# Nanobody design review: a RelE/StbE toxin

The target is a bacterial addiction module toxin of the RelE/StbE family.

Target sequence: MNYSIIFSKKALKQLKKLDKYTASLITGWLRKNIEGCTDPRQYGKGLTSNRSGEWRYRVGNYRVIAEIKDEQVIVLVVAIGHRSNIYEKQ

Starting nanobody, numbered sequentially along the chain: QWQLVESGGGLVQAGGSLRLSCTASGFTFSDYAMGWYRQTAGNEREWVAFIQDVVGPFYADSVKGRFTISRDNAKNTVYLQMNSLKPEDTAVYYCAAVGLDDPSLTHWGQGTPVTVSS

Here is the predicted structure of the unmutated complex.
């Protein structure tokens, strides 16, 4: 089974606020590494903090927070932000 | 009441092309990721492509470089241009609308059969 990527409404708003270069780096990384993959956990790290059950990917100075929905075979991107303030936008 | 209506399926020789269309009504595209799944007899549906308003498109590895998803917002229509078709692409193709904040909220079309002969 291959995983698809879907962006939540919140994550789309966050992506739209980024400059075009940064948005392209983030979406490009997801396209290269996560789009169509069989193991979305081969990169990144499971969160052990107040966002338990979520997965974090690192793209330069930015973080991509996702919920991996194994039953639907979907990586749902729920938040995107700079490493210094990603958790402030919960 | 929501509706998804697919068209464009049929029989084509390997190396050929088809364009699938899916016209949606009764819901707002910005609440959903629009895309395509496909299914062969006895197997689970597999994701093919998704497109969202401000991001994407995204493709399964098996179709990258051959298939192109696009949308026409004025017509509430999503297209799947399928080029360089292979017998392995033979399936029933389903239009899907997947909830952006809850993927369990998925609307399915009735399916359009595609057969690629060798």
């Amino acid at each position: 089974m291959n995983y698809s990527i879907i962006f939540s409404k919140k994550a789309l708003k966050q992506l739209k606020k980024l400059d075009k270069y940064t948005a392209s780096l983030i979406t490009g990384w997801l396209r290269k590494n996560i789009e169509g993959c069989t193991d979305p956990r081969q990169y990144g790290k499971g969160l052990t903090s107040n966002r338990s059950g979520e997965w974090r990917y690192r793209v330069g100075n930015y973080r991509v927070i996702a919920e991996i929905k194994d039953e639907q075979v979907i990586v749902l991107v729920v938040a995107i932000g700079h490493r210094s303030n990603i958790y402030e936008k919960q | 009441q929501w509706q998804l209506v697919e068209s464009g399926g049929g029989l084509v020789q390997a190396g050929g092309s088809l364009r699938l269309s899916c016209t949606a009504s009764g819901f707002t595209f910005s609440d959903y990721a629009m895309g395509w799944y496909r299914q062969t007899a006895g197997n689970e549906r597999e994701w093919v492509a998704f497109i969202q308003d401000v991001v994407g498109p995204f493709y399964a590895d098996s179709v990258k470089g051959r298939f192109t998803i696009s949308r026409d917002n004025a017509k509430n229509t999503v297209y799947l241009q399928m080029n360089s078709l292979k017998p392995e692409d033979t399936a029933v193709y389903y239009c899907a609308a997947v909830g952006l904040d809850d993927p369990s909220l998925t609307h399915w079309g009735q399916g359009t059969p595609v057969t690629v002969s060798s």

All structures and binding effects described here come from computation, not experiment.

## Y59K

Y59K, in CDR2, ranks better than the starting design and becomes the current lead. Both tyrosine and lysine hydrogen-bond through their backbone to the target's Glu35, so the benefit may come from placing a positive charge near that acidic loop residue. Nearby, the binder's Gly56 gains a backbone hydrogen bond to target Arg31, while its Val54 loses contact with target Leu12.

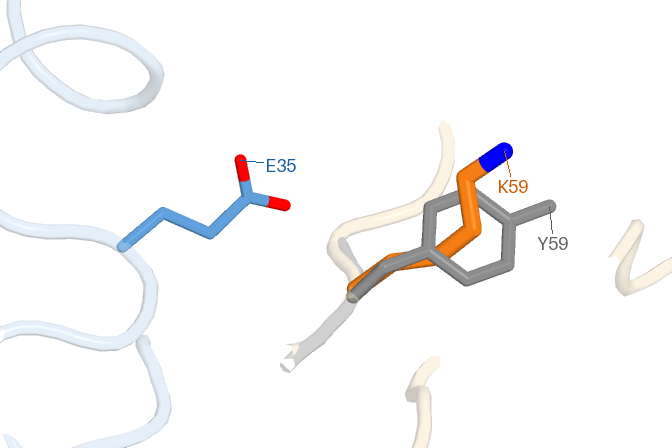
Y59K beside target Glu35, with the old side chain in gray, the new one in orange and the target in blue. Here and below, any dashes link polar atoms that lie close in one sampled model; the text counts only contacts that most of the models share.

## K59H

Histidine at the same position is a predicted loss, so Lys59 stays. The backbone bond to target Glu35 survives, which points to the side chain as the difference. Histidine is mostly uncharged at neutral pH, and a preference for positive charge would explain why lysine outranks both it and tyrosine.

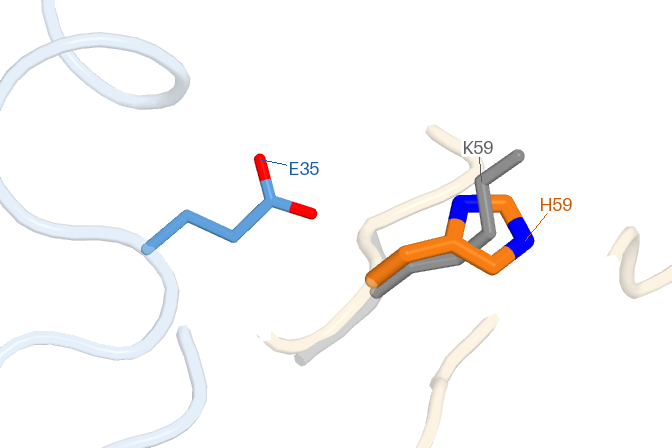
K59H beside target Glu35.

## P57A+L100H

Together, P57A in CDR2 and L100H in CDR3 give a predicted gain, and both are carried forward. Ala57 keeps proline's backbone hydrogen bond to target Arg31, and His100 rests against target Lys9 as leucine did. Another backbone bond to Arg31 shifts from the binder's Gly56 to its Val55. Removing proline may let CDR2 settle differently, but neither edit can be credited alone.

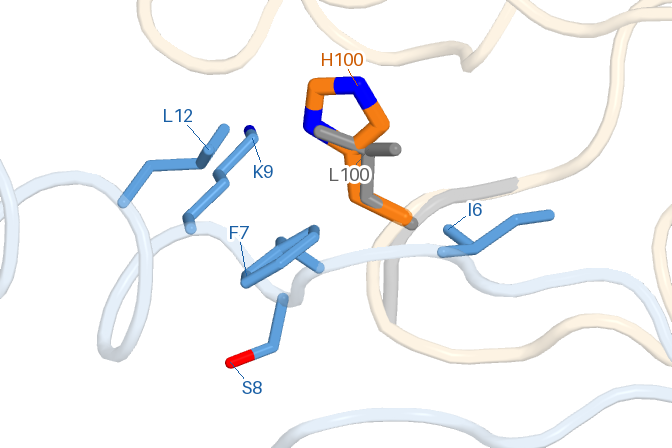
L100H with target Ile6, Phe7, Ser8, Lys9 and Leu12.

## D101K

D101K, in CDR3, ranks far worse than the current lead and is dropped. Asp101 lies against the target's Lys9 and hydrogen-bonds to its backbone. Lysine cannot accept such a bond and would bring like charges together, either of which could explain the loss. The variant's binding geometry is too uncertain to describe new contacts.

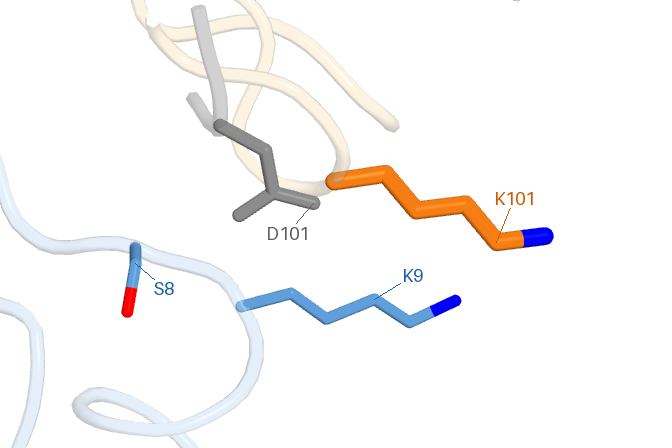
D101K with target Ser8 and Lys9.

## F58R

F58R, in CDR2, leaves the ranking about level and is not adopted. Phe58 nestles among the target's Ile5, Phe7, Arg31 and Glu35. Arginine gives up the hydrophobic partners and forms a salt bridge with Glu35, though it sits close to the like charge of Arg31.

Elsewhere, the binder's Ala57 and Lys59 lose their backbone bonds to the target, its Trp47 leaves target Tyr3, and its Pro103 reaches target Gln72. The salt bridge plausibly offsets the losses.

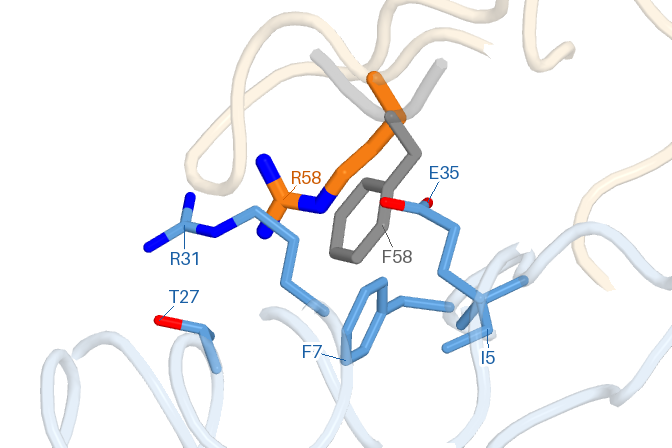
F58R among target Ile5, Phe7, Thr27, Arg31 and Glu35.

## D53E

Lengthening this acidic CDR2 side chain is predicted to be helpful, and D53E joins the current lead. Aspartate and glutamate both only graze the target's Leu12, so the contacts do not explain the gain.

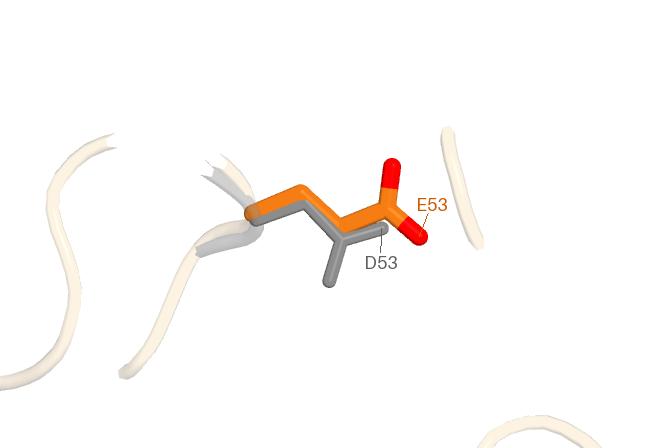
D53E, with no target residue near enough to be drawn.

## F50Y

F50Y, in CDR2, ranks worse, and phenylalanine is retained. Either ring lies on Ser4 and Ile6 of the target's N-terminal strand. With those contacts unchanged, one possible cost is that the added hydroxyl sheds water without finding a hydrogen-bond partner.

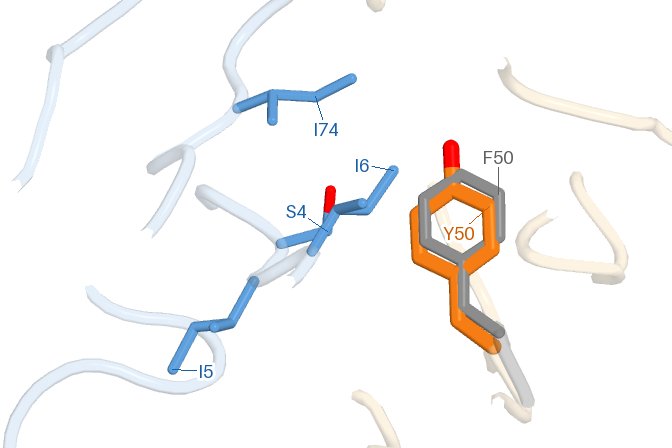
F50Y with target Ser4, Ile5, Ile6 and Ile74.

## F58R+K59Y

Combining F58R with a return to tyrosine at 59 brings a large predicted loss, and neither edit is kept. Arg58 forms a salt bridge with target Glu35 and bonds to the backbone of target Ile5, but lacks phenylalanine's contacts with Phe7 and Arg31. Tyr59 loses the backbone bond to Glu35 and finds no lasting partner.

The binder's Trp47, Val55 and Ala57 also lose their respective contacts with target Tyr3, Leu12 and Arg31. Since F58R alone is neutral on an earlier lead, losing Lys59 probably contributes, perhaps more so beside arginine.

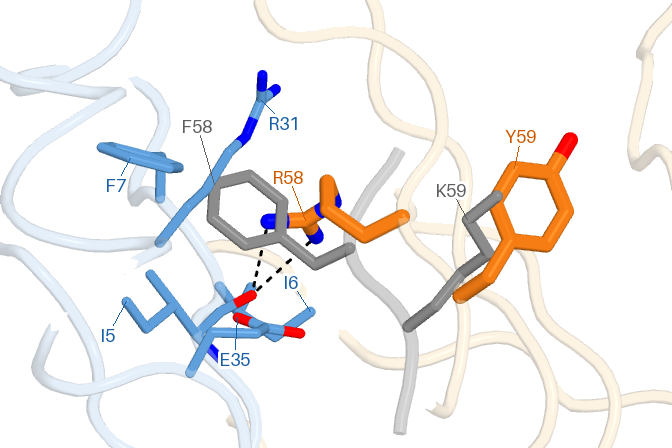
F58R+K59Y with target Ile5, Ile6, Phe7, Arg31 and Glu35.

## H100Y+D101F

This pair of aromatic edits in CDR3 is predicted to be very harmful and is set aside. In the current lead, His100 and Asp101 hydrogen-bond to the target backbone at Phe7 and Lys9, respectively. The variant cannot be placed reliably on the target. Removing aspartate is a feature shared with D101K and a likely cause, although Tyr100 may add to the damage.

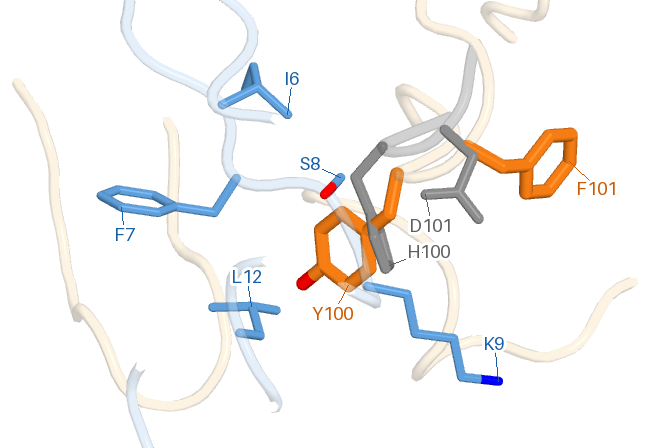
H100Y+D101F with target Ile6, Phe7, Ser8, Lys9 and Leu12.

## S104H

With S104H in CDR3 the design ranks worse, so serine remains. Ser104 only brushes the target's Gln72, whereas histidine leans on that loop residue and hydrogen-bonds to it. The added contact does not account for the loss, and it shows that a new hydrogen bond need not improve predicted binding.

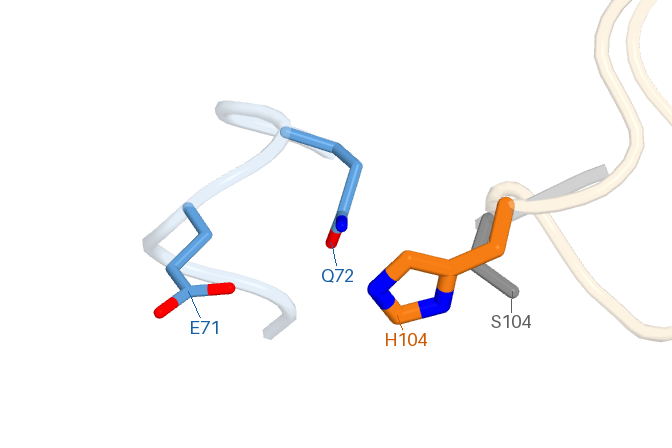
S104H near target Glu71 and Gln72.

## G99Y+T106Q

G99Y+T106Q yields a predicted gain, and both CDR3 edits enter the current lead. Position 99 has no consistent contact with the target as either glycine or tyrosine. Gln106 just reaches target Gln72 and Ile74, where threonine has no regular partner, and the binder's Asp31 loses its salt bridge to target Lys9. These changes offer little explanation. An effect on the shape of CDR3 is possible, and the share of each edit is unknown.

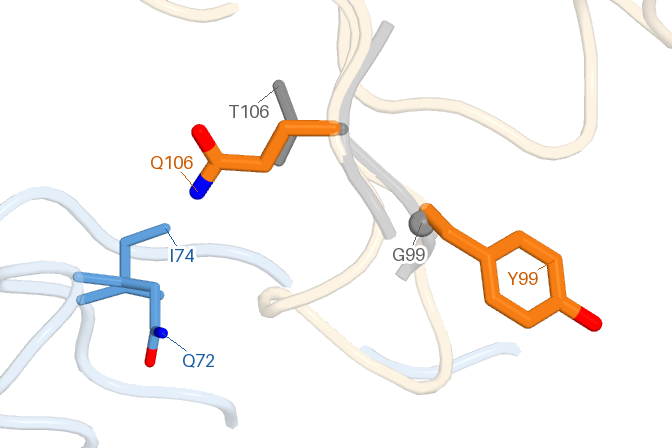
G99Y+T106Q with target Gln72 and Ile74.

## A33L

A33L, in CDR1, ranks far worse and is discarded. Leucine touches the target's Ile6 just as alanine does, but the binder's Phe50 and Gln52 both lose their hold on that residue, and its Trp47 parts from target Tyr3. The larger side chain appears to crowd its neighbours off the strand.

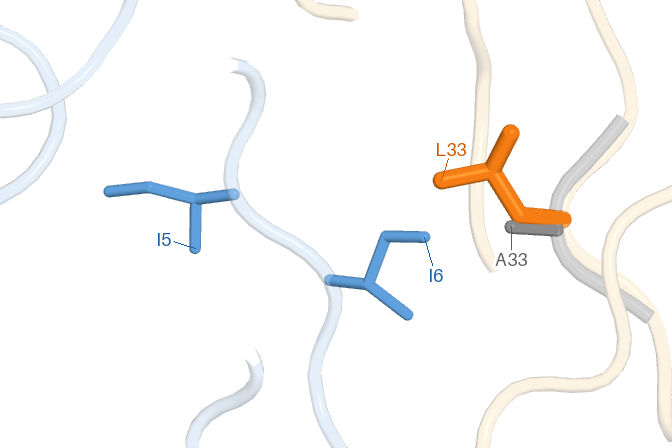
A33L beside target Ile5 and Ile6.

## Q52Y

A large predicted loss follows from Q52Y in CDR2, so glutamine stays. Gln52 lies along target Ile6 and Phe7 and hydrogen-bonds to the Phe7 backbone. Tyrosine still touches both and reaches target Leu12, but bonds to the backbone of Ile5 instead.

The binder's Val55 adds contacts with target Leu15 and Thr27, and its Asp31 regains the salt bridge to target Lys9. That these additions fail to compensate suggests that glutamine's fit and its particular backbone bond matter more.

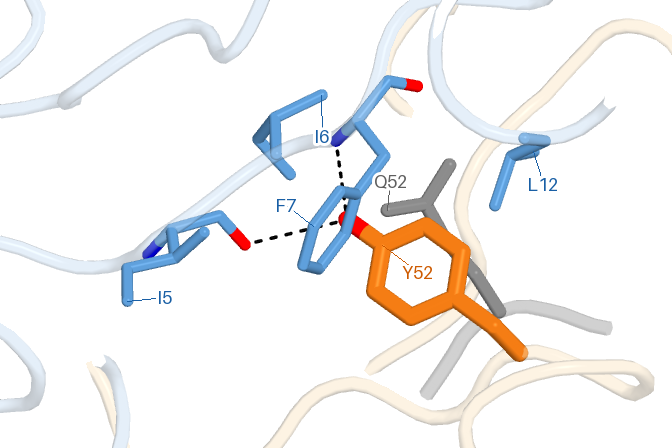
Q52Y with target Ile5, Ile6, Phe7 and Leu12.

## F50Y+H100F

F50Y+H100F ranks far worse, leaving the current lead unchanged. Tyr50 keeps the contacts with target Ser4 and Ile6. Phe100 keeps histidine's contact with target Lys9 and extends to Leu12, while the binder's Asp31 pairs with Lys9 again. The contacts show no clear cause. F50Y is unfavourable alone on an earlier lead, and the larger drop here may reflect an added cost from Phe100.

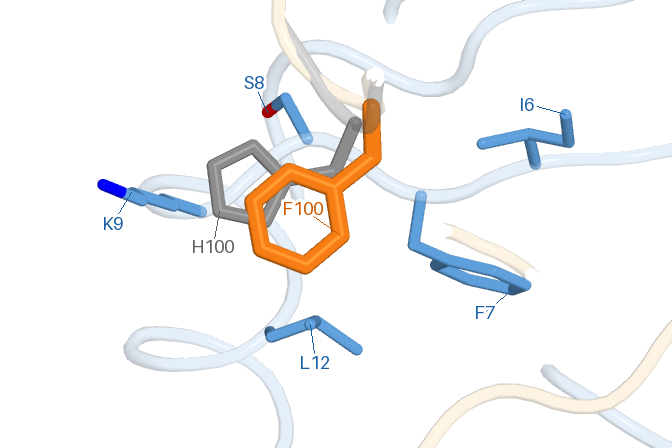
H100F with target Ile6, Phe7, Ser8, Lys9 and Leu12.

## F58L+D101S

These edits are predicted to be strongly harmful together and are not taken forward. They remove the ring that sits among target Ile5, Phe7, Arg31 and Glu35, along with the carboxylate that bonds to the backbone of target Lys9. No dependable model of the complex emerges, and either edit or both could be responsible.

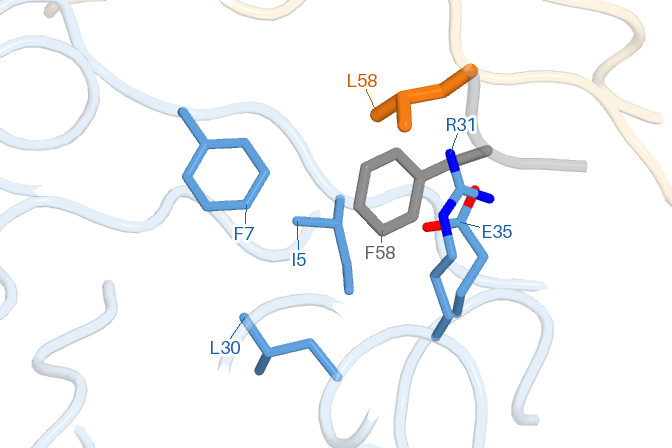
F58L among target Ile5, Phe7, Leu30, Arg31 and Glu35.

## A57E

A57E is predicted to be harmless but offers no advantage, so alanine is kept. Glutamate makes the same backbone hydrogen bond to target Arg31 as alanine and, earlier, proline. An interaction through the main chain would explain why this position accepts such a different side chain.

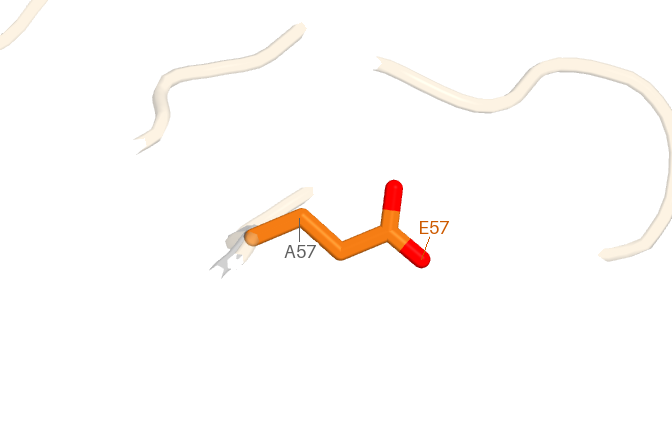
A57E, with no target residue close enough to appear.

## F58R+H100G

F58R paired with H100G ranks far worse and is rejected. Arg58 again trades phenylalanine's hydrophobic contacts for a salt bridge to target Glu35 and a bond to the backbone of target Ile5. Gly100 loses histidine's contact with target Lys9 and only skims Ile6, Phe7, Ser8 and Leu76.

The rest of the interface shifts too. The binder's Trp47 exchanges contact with target Tyr3 for a backbone bond to Asn2, its Gln52 leaves target Ile6, and its Lys59 loses the bond to Glu35. Binder Asp31 and Val98 pick up target Lys9 and Ile74, respectively. Glycine may loosen CDR3 while arginine disturbs CDR2, but H100G is not tested alone.

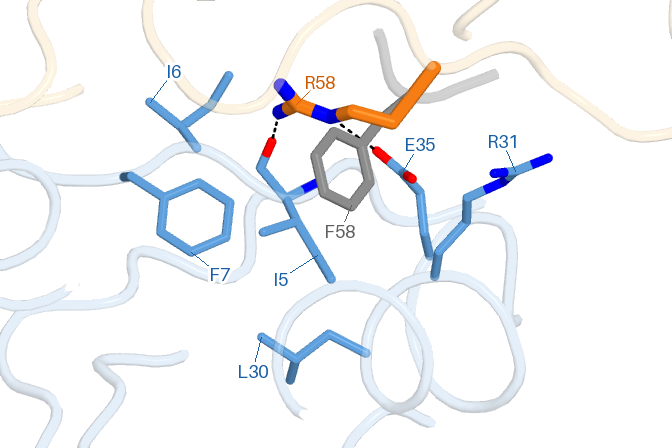
F58R with target Ile5, Ile6, Phe7, Leu30, Arg31 and Glu35.

## F58I

F58I produces a large predicted loss, and Phe58 remains. Isoleucine holds on to target Phe7 but misses Ile5, Arg31 and Glu35, and the binder's framework Lys64 loses its salt bridge to Glu35. Hydrophobicity alone seems insufficient: a short, branched side chain apparently cannot reach across to Glu35 as phenylalanine and arginine do.

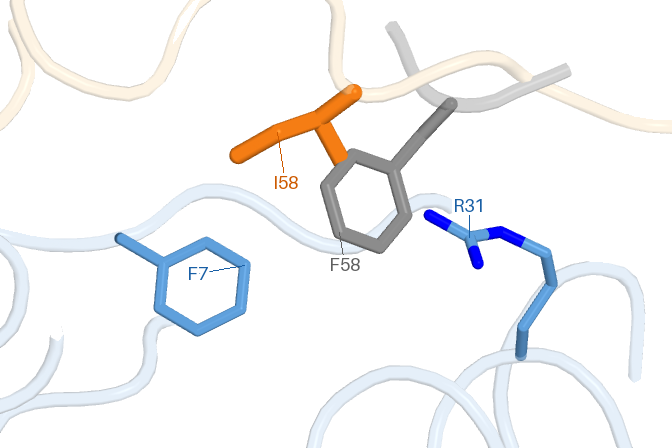
F58I with target Phe7 and Arg31, the previous binder superimposed on the new pose.

## H100A

H100A ranks about the same as the current lead, which keeps histidine. Alanine gives up the close contact with target Lys9 and makes only glancing contact there and at Ile6, Phe7, Ser8 and Leu76. Meanwhile, the binder's Asp101 settles against Lys9, and both it and binder Asp31 form salt bridges to that lysine. These may compensate for the missing ring.

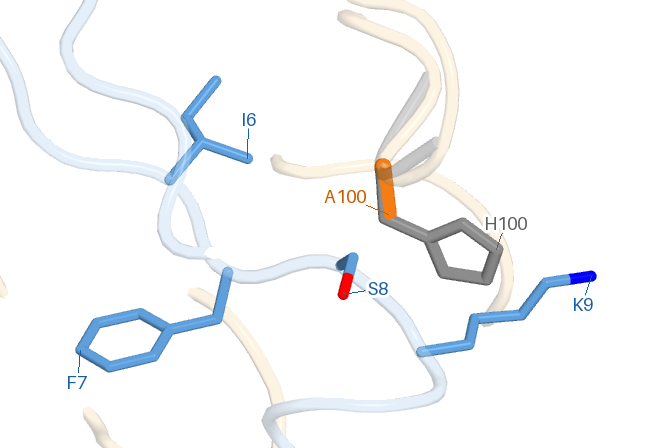
H100A with target Ile6, Phe7, Ser8 and Lys9.

## D53E+P57A+Y59K+G99Y+L100H+T106Q

The best design overall carries these edits. It ranks far better than the starting nanobody, and its interface is predicted with confidence.

Final sequence: QWQLVESGGGLVQAGGSLRLSCTASGFTFSDYAMGWYRQTAGNEREWVAFIQEVVGAFKADSVKGRFTISRDNAKNTVYLQMNSLKPEDTAVYYCAAVYHDDPSLQHWGQGTPVTVSS

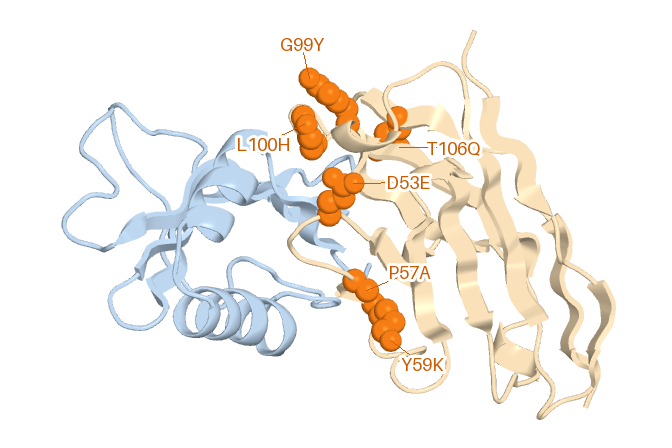
The whole final complex, with the target in pale blue, the binder in pale orange and side chains that differ from the start as orange spheres.

## What the predictions favor against this target

The predictions favor a close fit along the target's N-terminal strand. The binder's Ala33, Phe50, Gln52 and Val98 surround target Ile6, with framework Trp47 covering target Tyr3, Ser4 and Glu35, and binder Pro103 resting on target Lys69, Ile74 and Leu76. The preferred choices are a small residue at 33, a ring without a hydroxyl at 50, and glutamine at 52 to bond to the target's Phe7 backbone.

Around target Arg31 and Glu35, the models favor phenylalanine at 58 and lysine at 59, supported by the salt bridge from binder Lys64 and backbone bonds from positions 55 and 57. At target Lys9 they favor aspartate at 101, since every variant that replaces it ranks far worse. Glu53 and the Tyr99 and Gln106 pair are also worth keeping in the binder, though their predicted benefit has no clear structural explanation.

There is room to vary position 57, which tolerates glutamate, and position 100, which tolerates alanine. The predictions argue against added bulk at 33, 52 or 104, against isoleucine at 58, and for caution with arginine at 58, which is neutral alone but ranks far worse in both combinations tried. Extra contacts are a poor guide by themselves, as several variants that add them rank worse.